# Minibinder variants against the UvrC GIY-YIG domain

The target is the GIY-YIG domain of UvrABC system protein C from Hydrogenovibrio crunogenus.

Target sequence: ERPGVYLMYDASGQIIYVGKAKNLKRRVSSYFKKRHEEIKTETLVSQVASIEVTVTDTESEALILENTLIKRHKPRYNI

Starting 72-residue minibinder: SLLRFFRDNGLYGMAALADDEDEDEDSGDVAVRAGRRIRREFLRQLDDAIENGGRVDLQELSPIAERIVRAA

Structure prediction before any mutation:
């Protein structure tokens, strides 16, 4: 519904993951679904203390912002 | 973390039910009710962050879950 970027912070205030979404609500909420197929996703979610979202006008803007933030912060769970 | 707390207390599946249709609104199971309440508050904070800016604070949800578990 709303495209944008989300930042996941750990308890110490460090950014540990940056992602983009076509629909922020759907994407962010999916991290708390019943099952995760990947061990690293479960580990990431267990570390998250807060999530910040930034709405963009378009998906393309979200992609650019995501790349900028990944380059700047090099979050531990992004590769 | 909130997810680990849910797993340790048997609440993980209840908090994750948001991706599936709700199985029971009136399950009566404390773990199910706790998970649904936490999910509802999480989604409310997420909607607010999307509309008005800000962030979802998952650490605020842990005390709610603990209170529900203790009340059972």
């Amino acid at each position: 519904e709303r495209p944008g970027v989300y930042l996941m912070y750990d308890a110490s205030g460090q950014i540990i993951y940056v992602g983009k979404a076509k629909n922020l609500k759907r994407r962010v909420s999916s991290y708390f679904k019943k099952r995760h197929e990947e061990i690293k996703t479960e580990t990431l979610v267990s570390q998250v203390a807060s999530i910040e979202v930034t709405v963009t006008d378009t998906e393309s803007e979200a992609l650019i912002l995501e790349n900028t933030l990944i380059k700047r912060h090099k979050p531990r769970y992004n590769i | 973390s909130l997810l680990r707390f849910f797993r340790d207390n048997g609440l993980y599946g209840m908090a994750a039910l948001a991706d599936d249709e709700d199985e029971d609104e009136d399950s009566g199971d404390v773990a199910v009710r706790a998970g649904r309440r936490i999910r509802r508050e999480f989604l409310r904070q997420l909607d607010d962050a999307i509309e008005n800016g800000g962030r979802v604070d998952l650490q605020e949800l842990s005390p709610i879950a603990e209170r529900i578990v203790r009340a059972a």

All structures and binding effects described here are computed predictions, not measurements.

## A16L

Binder Ala16, in helix 2, only grazes target Lys34. With A16L in place, the target is predicted to be engaged about as well as by the starting design, which remains the incumbent. The longer leucine finds no stable contact.

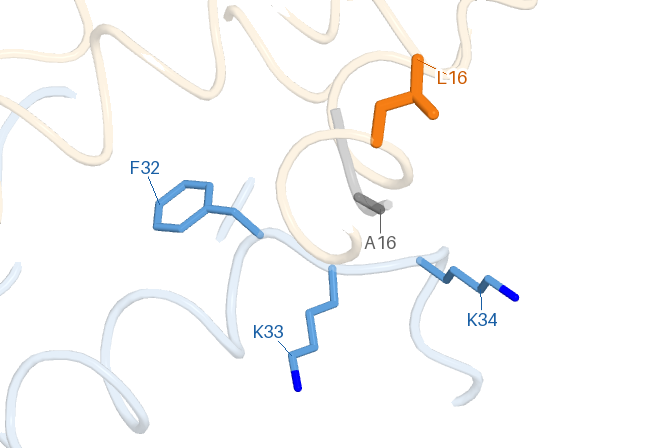
A16L beside target Phe32, Lys33 and Lys34, with the old side chain gray, the new one orange and target residues blue. These views use one predicted model apiece and draw its polar contacts as dashes; only those that persist from model to model count as bonds in the text.

## D19E/R55I

Binder loop residue Asp19 has no steady partner, while Arg55, on the strand, lies against target Tyr9, Ile51 and Glu52 and forms a salt bridge with Glu52. Compared with the incumbent, the variant shows essentially no change in predicted affinity and is set aside. Glu19 stays free and Ile55 touches only Glu52, suggesting that the salt bridge is dispensable here.

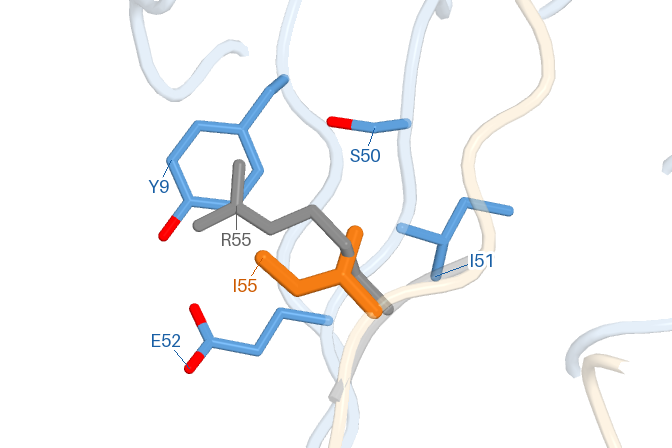
R55I with target Tyr9, Ser50, Ile51 and Glu52.

## D19F

The binder's unengaged Asp19 becomes aromatic. The mutation leaves computed affinity about the same and is not kept. Phe19 reaches target Ser29 and Lys33, and binder Tyr12 meets target Val45, so extra contact alone does not appear to be enough.

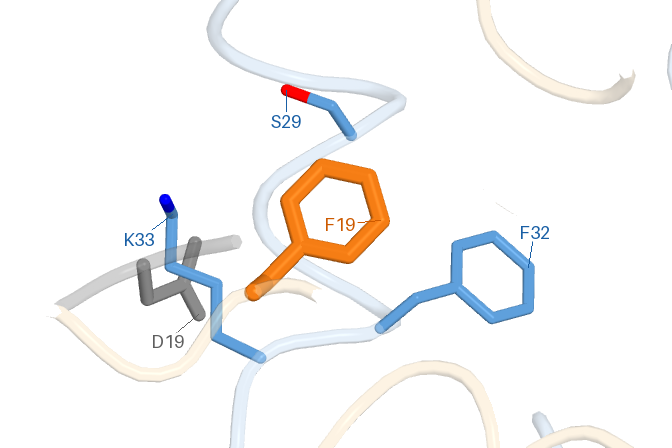
D19F near target Ser29, Phe32 and Lys33, with the old binder laid onto the new pose.

## P63R

Pro63 sits in binder helix 4 without a lasting target contact. Predicted binding under P63R is improved, and this variant becomes the incumbent. Arg63 has no steady partner either, but binder Leu58 now meets target Ile51. Proline lacks the amide hydrogen used in helical hydrogen bonds, so replacing it may help the helix seat Leu58.

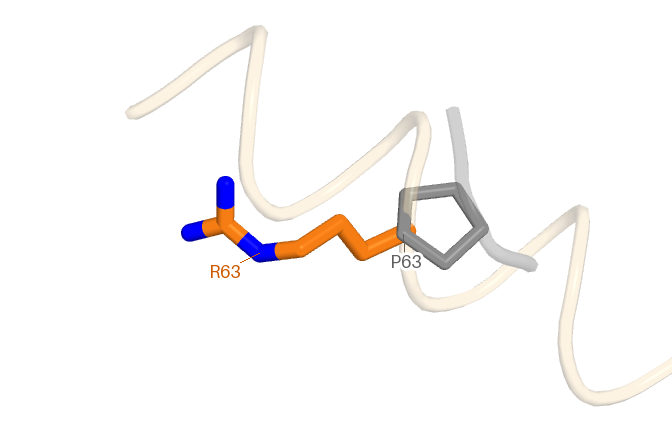
P63R, with no target residue close enough to draw.

## L58W

Binder Leu58, in helix 4, nestles among target Phe32, Val48, Ala49 and Ile51, with a backbone hydrogen bond to Ala49. The sequence containing L58W is predicted to bind more loosely and is dropped. Tryptophan keeps the hydrogen bond and most neighbors but loses Ile51, probably because its broad ring fits this hydrophobic patch less well.

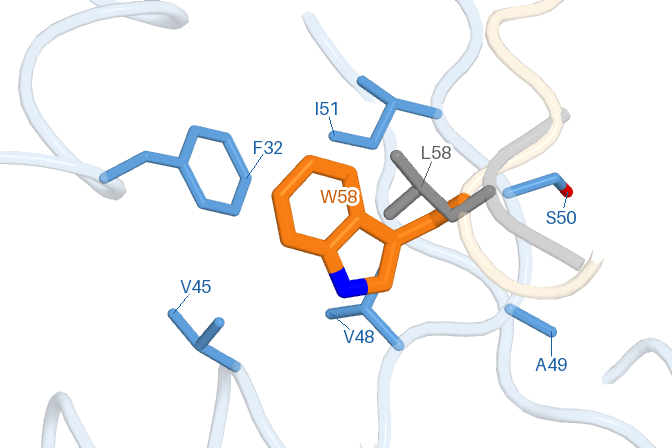
L58W among target Phe32, Val45, Val48, Ala49, Ser50 and Ile51.

## G10W

Gly10, in a binder loop, makes no regular contact with the target. The G10W variant should bind about as well as the incumbent, by prediction, and is not retained. Trp10 finds no partner, though neighboring Leu11 now touches target Lys33.

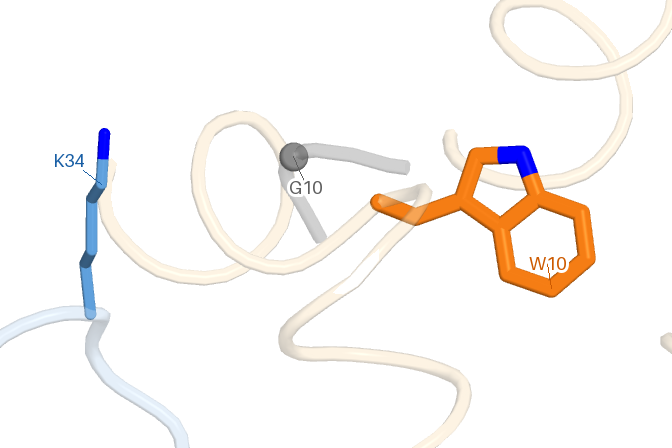
G10W near target Lys34.

## R4S

Arg4, in binder helix 1, lies away from the target. With R4S in place, modelled engagement roughly matches that of the incumbent, which stays. Serine is also out of reach, which likely explains the indifference.

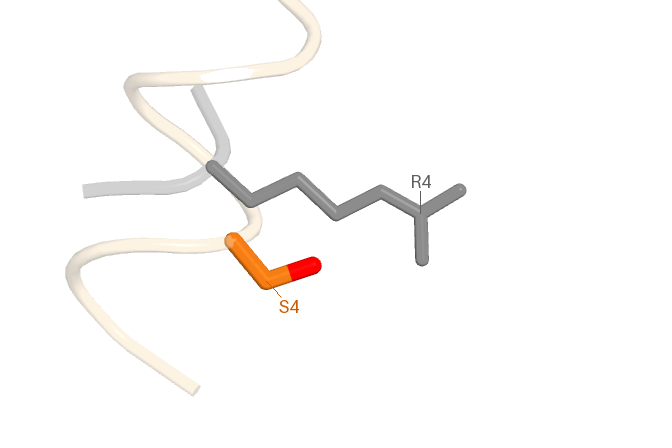
R4S, with no target residue near enough to show.

## A15L

Ala15, in binder helix 2, has no stable target contact. The binder carrying A15L shows a gain in predicted affinity and becomes the incumbent, with P63R retained. Leu15 reaches target Phe32, and binder Tyr12 gains target Val45, while binder Gln59 loses a backbone hydrogen bond to target Ala49. Covering the Phe32 ring with a larger nonpolar side chain plausibly supplies the gain.

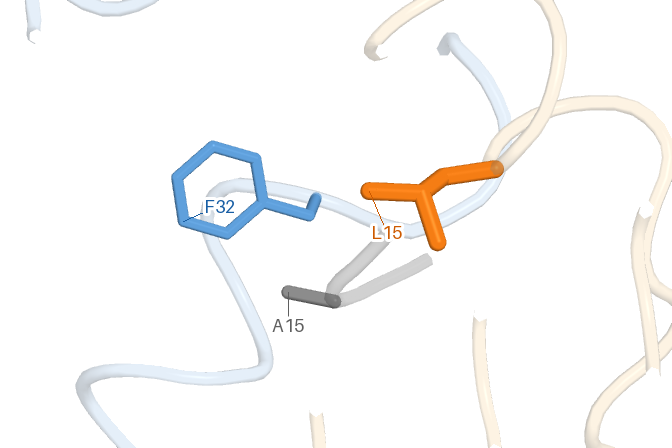
A15L beside target Phe32, with the old binder laid onto the new pose.

## I50W

Binder Ile50, in helix 3, rests against target Arg2, Leu24 and Lys25. I50W sharply decreases predicted affinity and is rejected. Tryptophan keeps those neighbors and adds target Val55, but binder Arg55 loses target Ile51. The ring may be too bulky to fit without disturbing the adjacent strand.

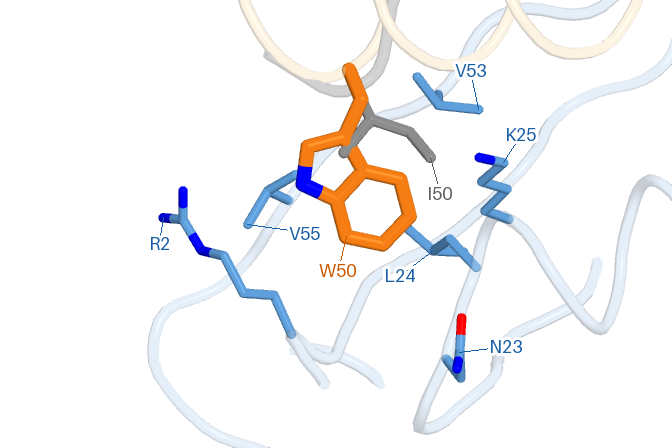
I50W with target Arg2, Asn23, Leu24, Lys25, Val53 and Val55.

## E51K

Binder Glu51, in helix 3, forms a salt bridge with target Arg2. Predicted binding under this charge reversal is preserved, and the incumbent stands. Lys51 has no steady partner, so the bridge seems to contribute little, perhaps because water competes for both charges.

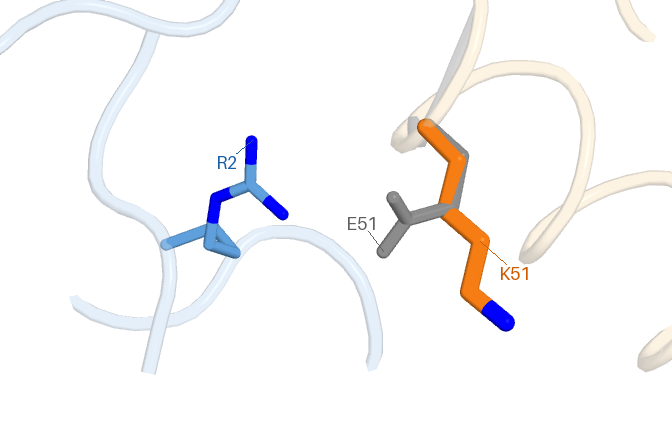
E51K beside target Arg2.

## I64L

Ile64, in binder helix 4, is off the interface. The sequence containing I64L is computed to bind about as tightly and is not carried forward. Leu64 is chemically similar and also remains clear of the target.

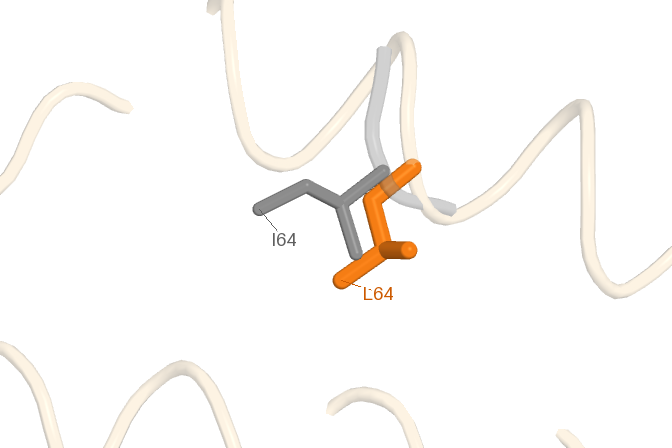
I64L, with no target residue within drawing range.

## V56I/Q59E

Binder strand residue Val56 pairs through its backbone with target Ile51, and Gln59, in helix 4, leans on target Ala49. The variant is expected to bind about as well as the incumbent, which is kept. Both interactions survive, as might be anticipated for the backbone bond in particular. Binder Arg55 shifts from target Ile51 to Ser50, and binder Tyr12 gains a hydrogen bond to the backbone of target Lys33.

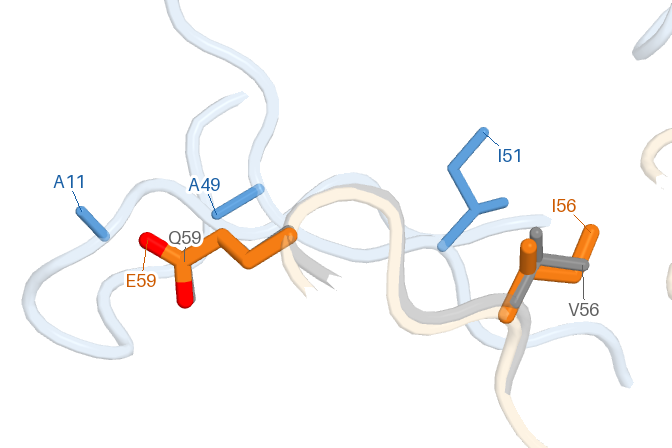
V56I/Q59E with target Ala11, Ala49 and Ile51.

## L58G

This mutation removes the binder side chain that contacts target Phe32, Val48, Ala49 and Ile51. With L58G in place, the target is predicted to be engaged less well, so leucine stays. Gly58 retains only the backbone bond to Ala49, and binder Tyr12 and Gln59 lose target Phe32 and Ala49, respectively. An unfilled hydrophobic patch is the likely cost.

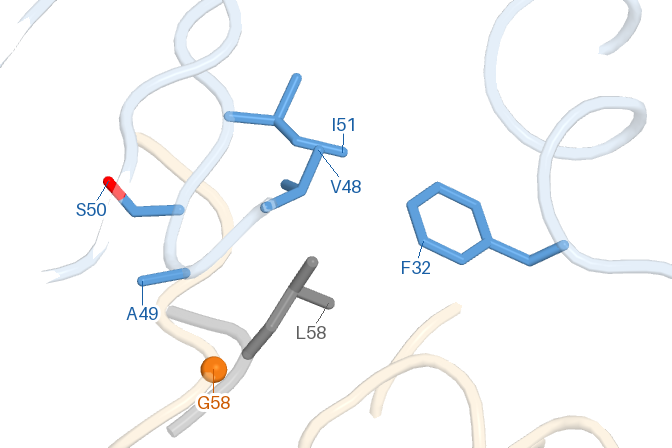
L58G with target Phe32, Val48, Ala49, Ser50 and Ile51.

## R39I/L58F

Binder Arg39, in helix 3, brushes target Ser29, Phe32 and Lys33, while binder Leu58 fills the patch between target Phe32 and Ile51. Against the incumbent, this variant shows a loss of predicted affinity and is discarded. Ile39 has no steady contact, and Phe58 keeps all of leucine's partners. Binder Tyr12 trades target Phe32 and Val45 for Lys34, while binder Leu3 meets target Val45 and binder Arg7 pairs with target Glu42. An awkward aromatic fit would agree with L58W, but neither mutation is isolated.

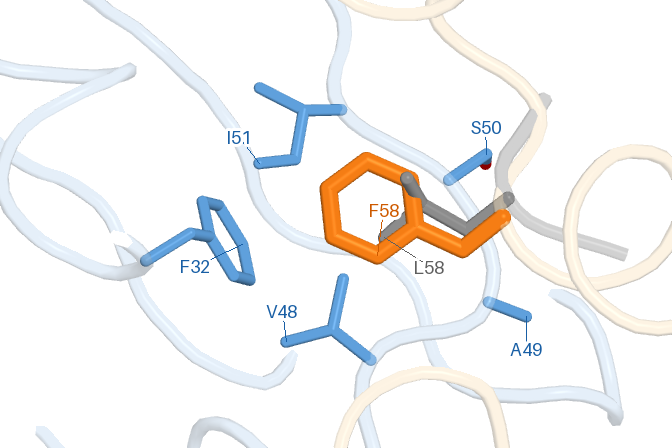
L58F with target Phe32, Val48, Ala49, Ser50 and Ile51.

## D19G

In the incumbent, Asp19 just skims target Lys34. D19G increases predicted affinity and joins P63R and A15L in the new incumbent. Gly19 scarcely reaches target Lys33, but binder Tyr12 now contacts target Arg35 and hydrogen bonds to target Glu42 and the Lys34 backbone. Glutamate and phenylalanine brought no gain in an earlier background, so glycine's backbone freedom may matter more than removing the charge.

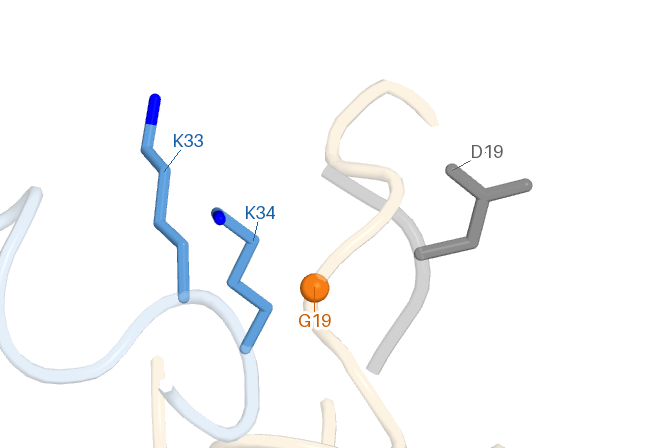
D19G near target Lys33 and Lys34.

## L46Y

Binder Leu46, in helix 3, sits against Lys25 and Val28 on a target helix. Predicted binding under L46Y is severely impaired, and the variant is dropped. No reliable bound arrangement emerges, so its contacts cannot be read. Tyrosine may be too large or too polar for the space between the helices.

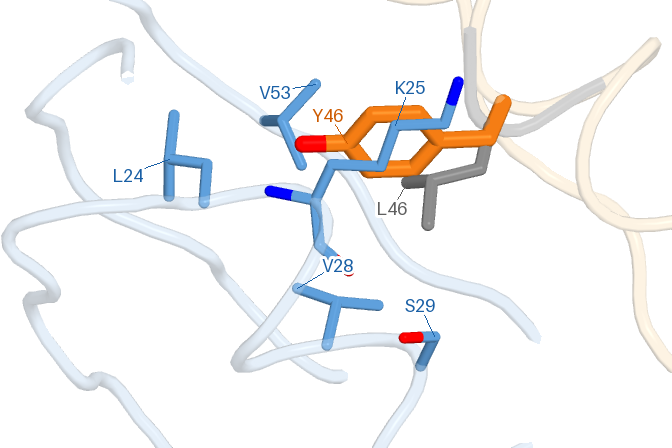
L46Y with target Leu24, Lys25, Val28, Ser29 and Val53.

## A16L/Q45M

Binder Ala16 now rests on target Lys34, while Gln45, in binder helix 3, has no steady partner. The sequence containing A16L/Q45M is predicted to bind more tightly and becomes the incumbent. Leu16 spans target Lys33, Lys34 and Arg35, binder Tyr12 gives up Arg35, and Met45 stays unengaged. A16L alone was neutral in the starting design, so the gain could reflect the changed background, Q45M, or both mutations together.

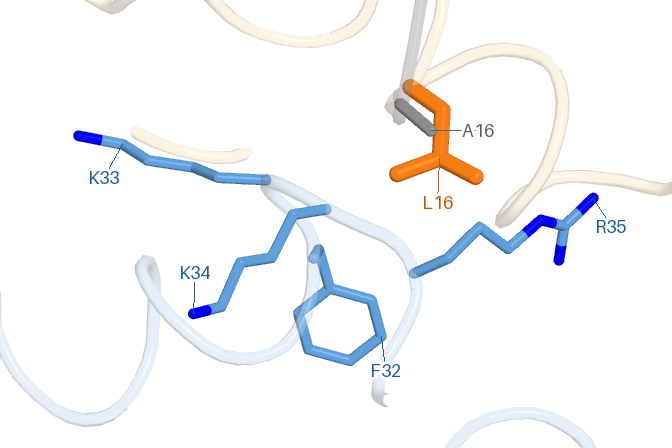
A16L with target Phe32, Lys33, Lys34 and Arg35.

## L16W/D57Y

Binder Leu16 lies along target Lys33 to Arg35, and Asp57, on the binder strand, lightly touches target Ala49 and Ser50. The variant is expected to bind less tightly than the incumbent and is not kept. Trp16 loses Lys33, and Tyr57 settles on Ser50. Binder Tyr12 gains packing against target Lys34 but lets go of Glu42, and binder Leu58 loses target Ile51. Added bulk at either position may unsettle these contacts.

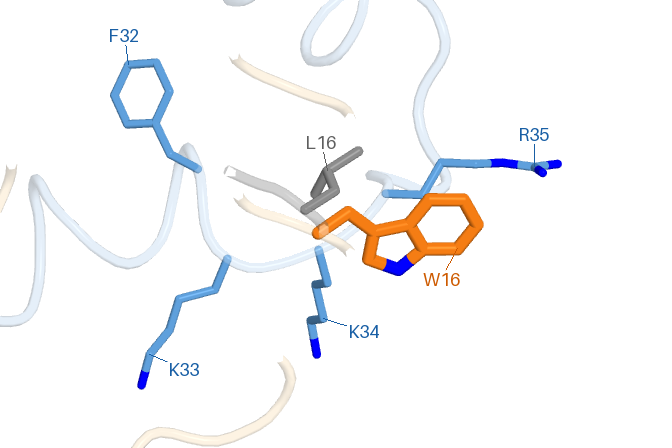
L16W with target Phe32, Lys33, Lys34 and Arg35.

## A15L/A16L/D19G/Q45M/P63R

The best design overall carries these five mutations. It is predicted to bind far better than the start, with a confidently modelled interface.

Final sequence: SLLRFFRDNGLYGMLLLAGDEDEDEDSGDVAVRAGRRIRREFLRMLDDAIENGGRVDLQELSRIAERIVRAA

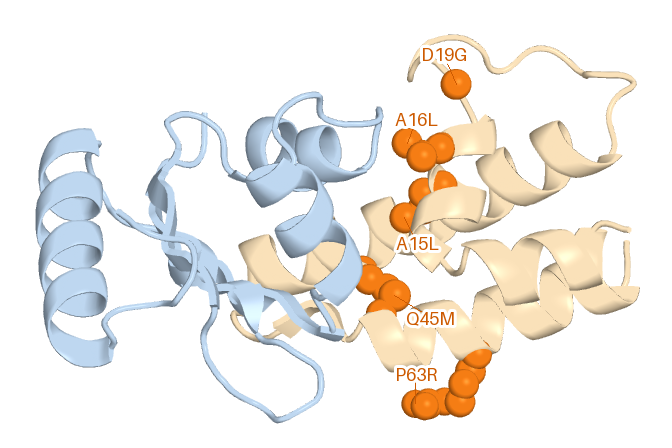
The final complex, with the target pale blue, the binder pale orange and side chains that differ from the start as orange spheres.

## What the target wants from a binder

The predictions favor nonpolar cover around target Phe32, supplied by binder Tyr12, Leu15, Phe42 and Leu58. They also favor medium aliphatic side chains at binder positions 46 and 50, against the target helix bearing Leu24, Lys25 and Val28. The backbones of binder Gly54, Val56 and Leu58 hydrogen bond to target Val53, Ile51 and Ala49, respectively.

Near the target's basic loop, Lys33 to Arg35, the favored binder has Gly19, Leu16 (adopted together with Met45) and a Tyr12 that hydrogen bonds to target Glu42. In binder helix 4, arginine is preferred to proline at position 63. The salt bridges of binder Glu51 and Arg55 appear expendable, while those from binder Asp47 to target Lys25 and binder Glu21 to target Lys33 are untested.

Above all, the predictions disfavor tyrosine at binder position 46 and tryptophan at 50. Position 58 appears to need a close fit, with leucine predicted to bind better than either glycine or tryptophan.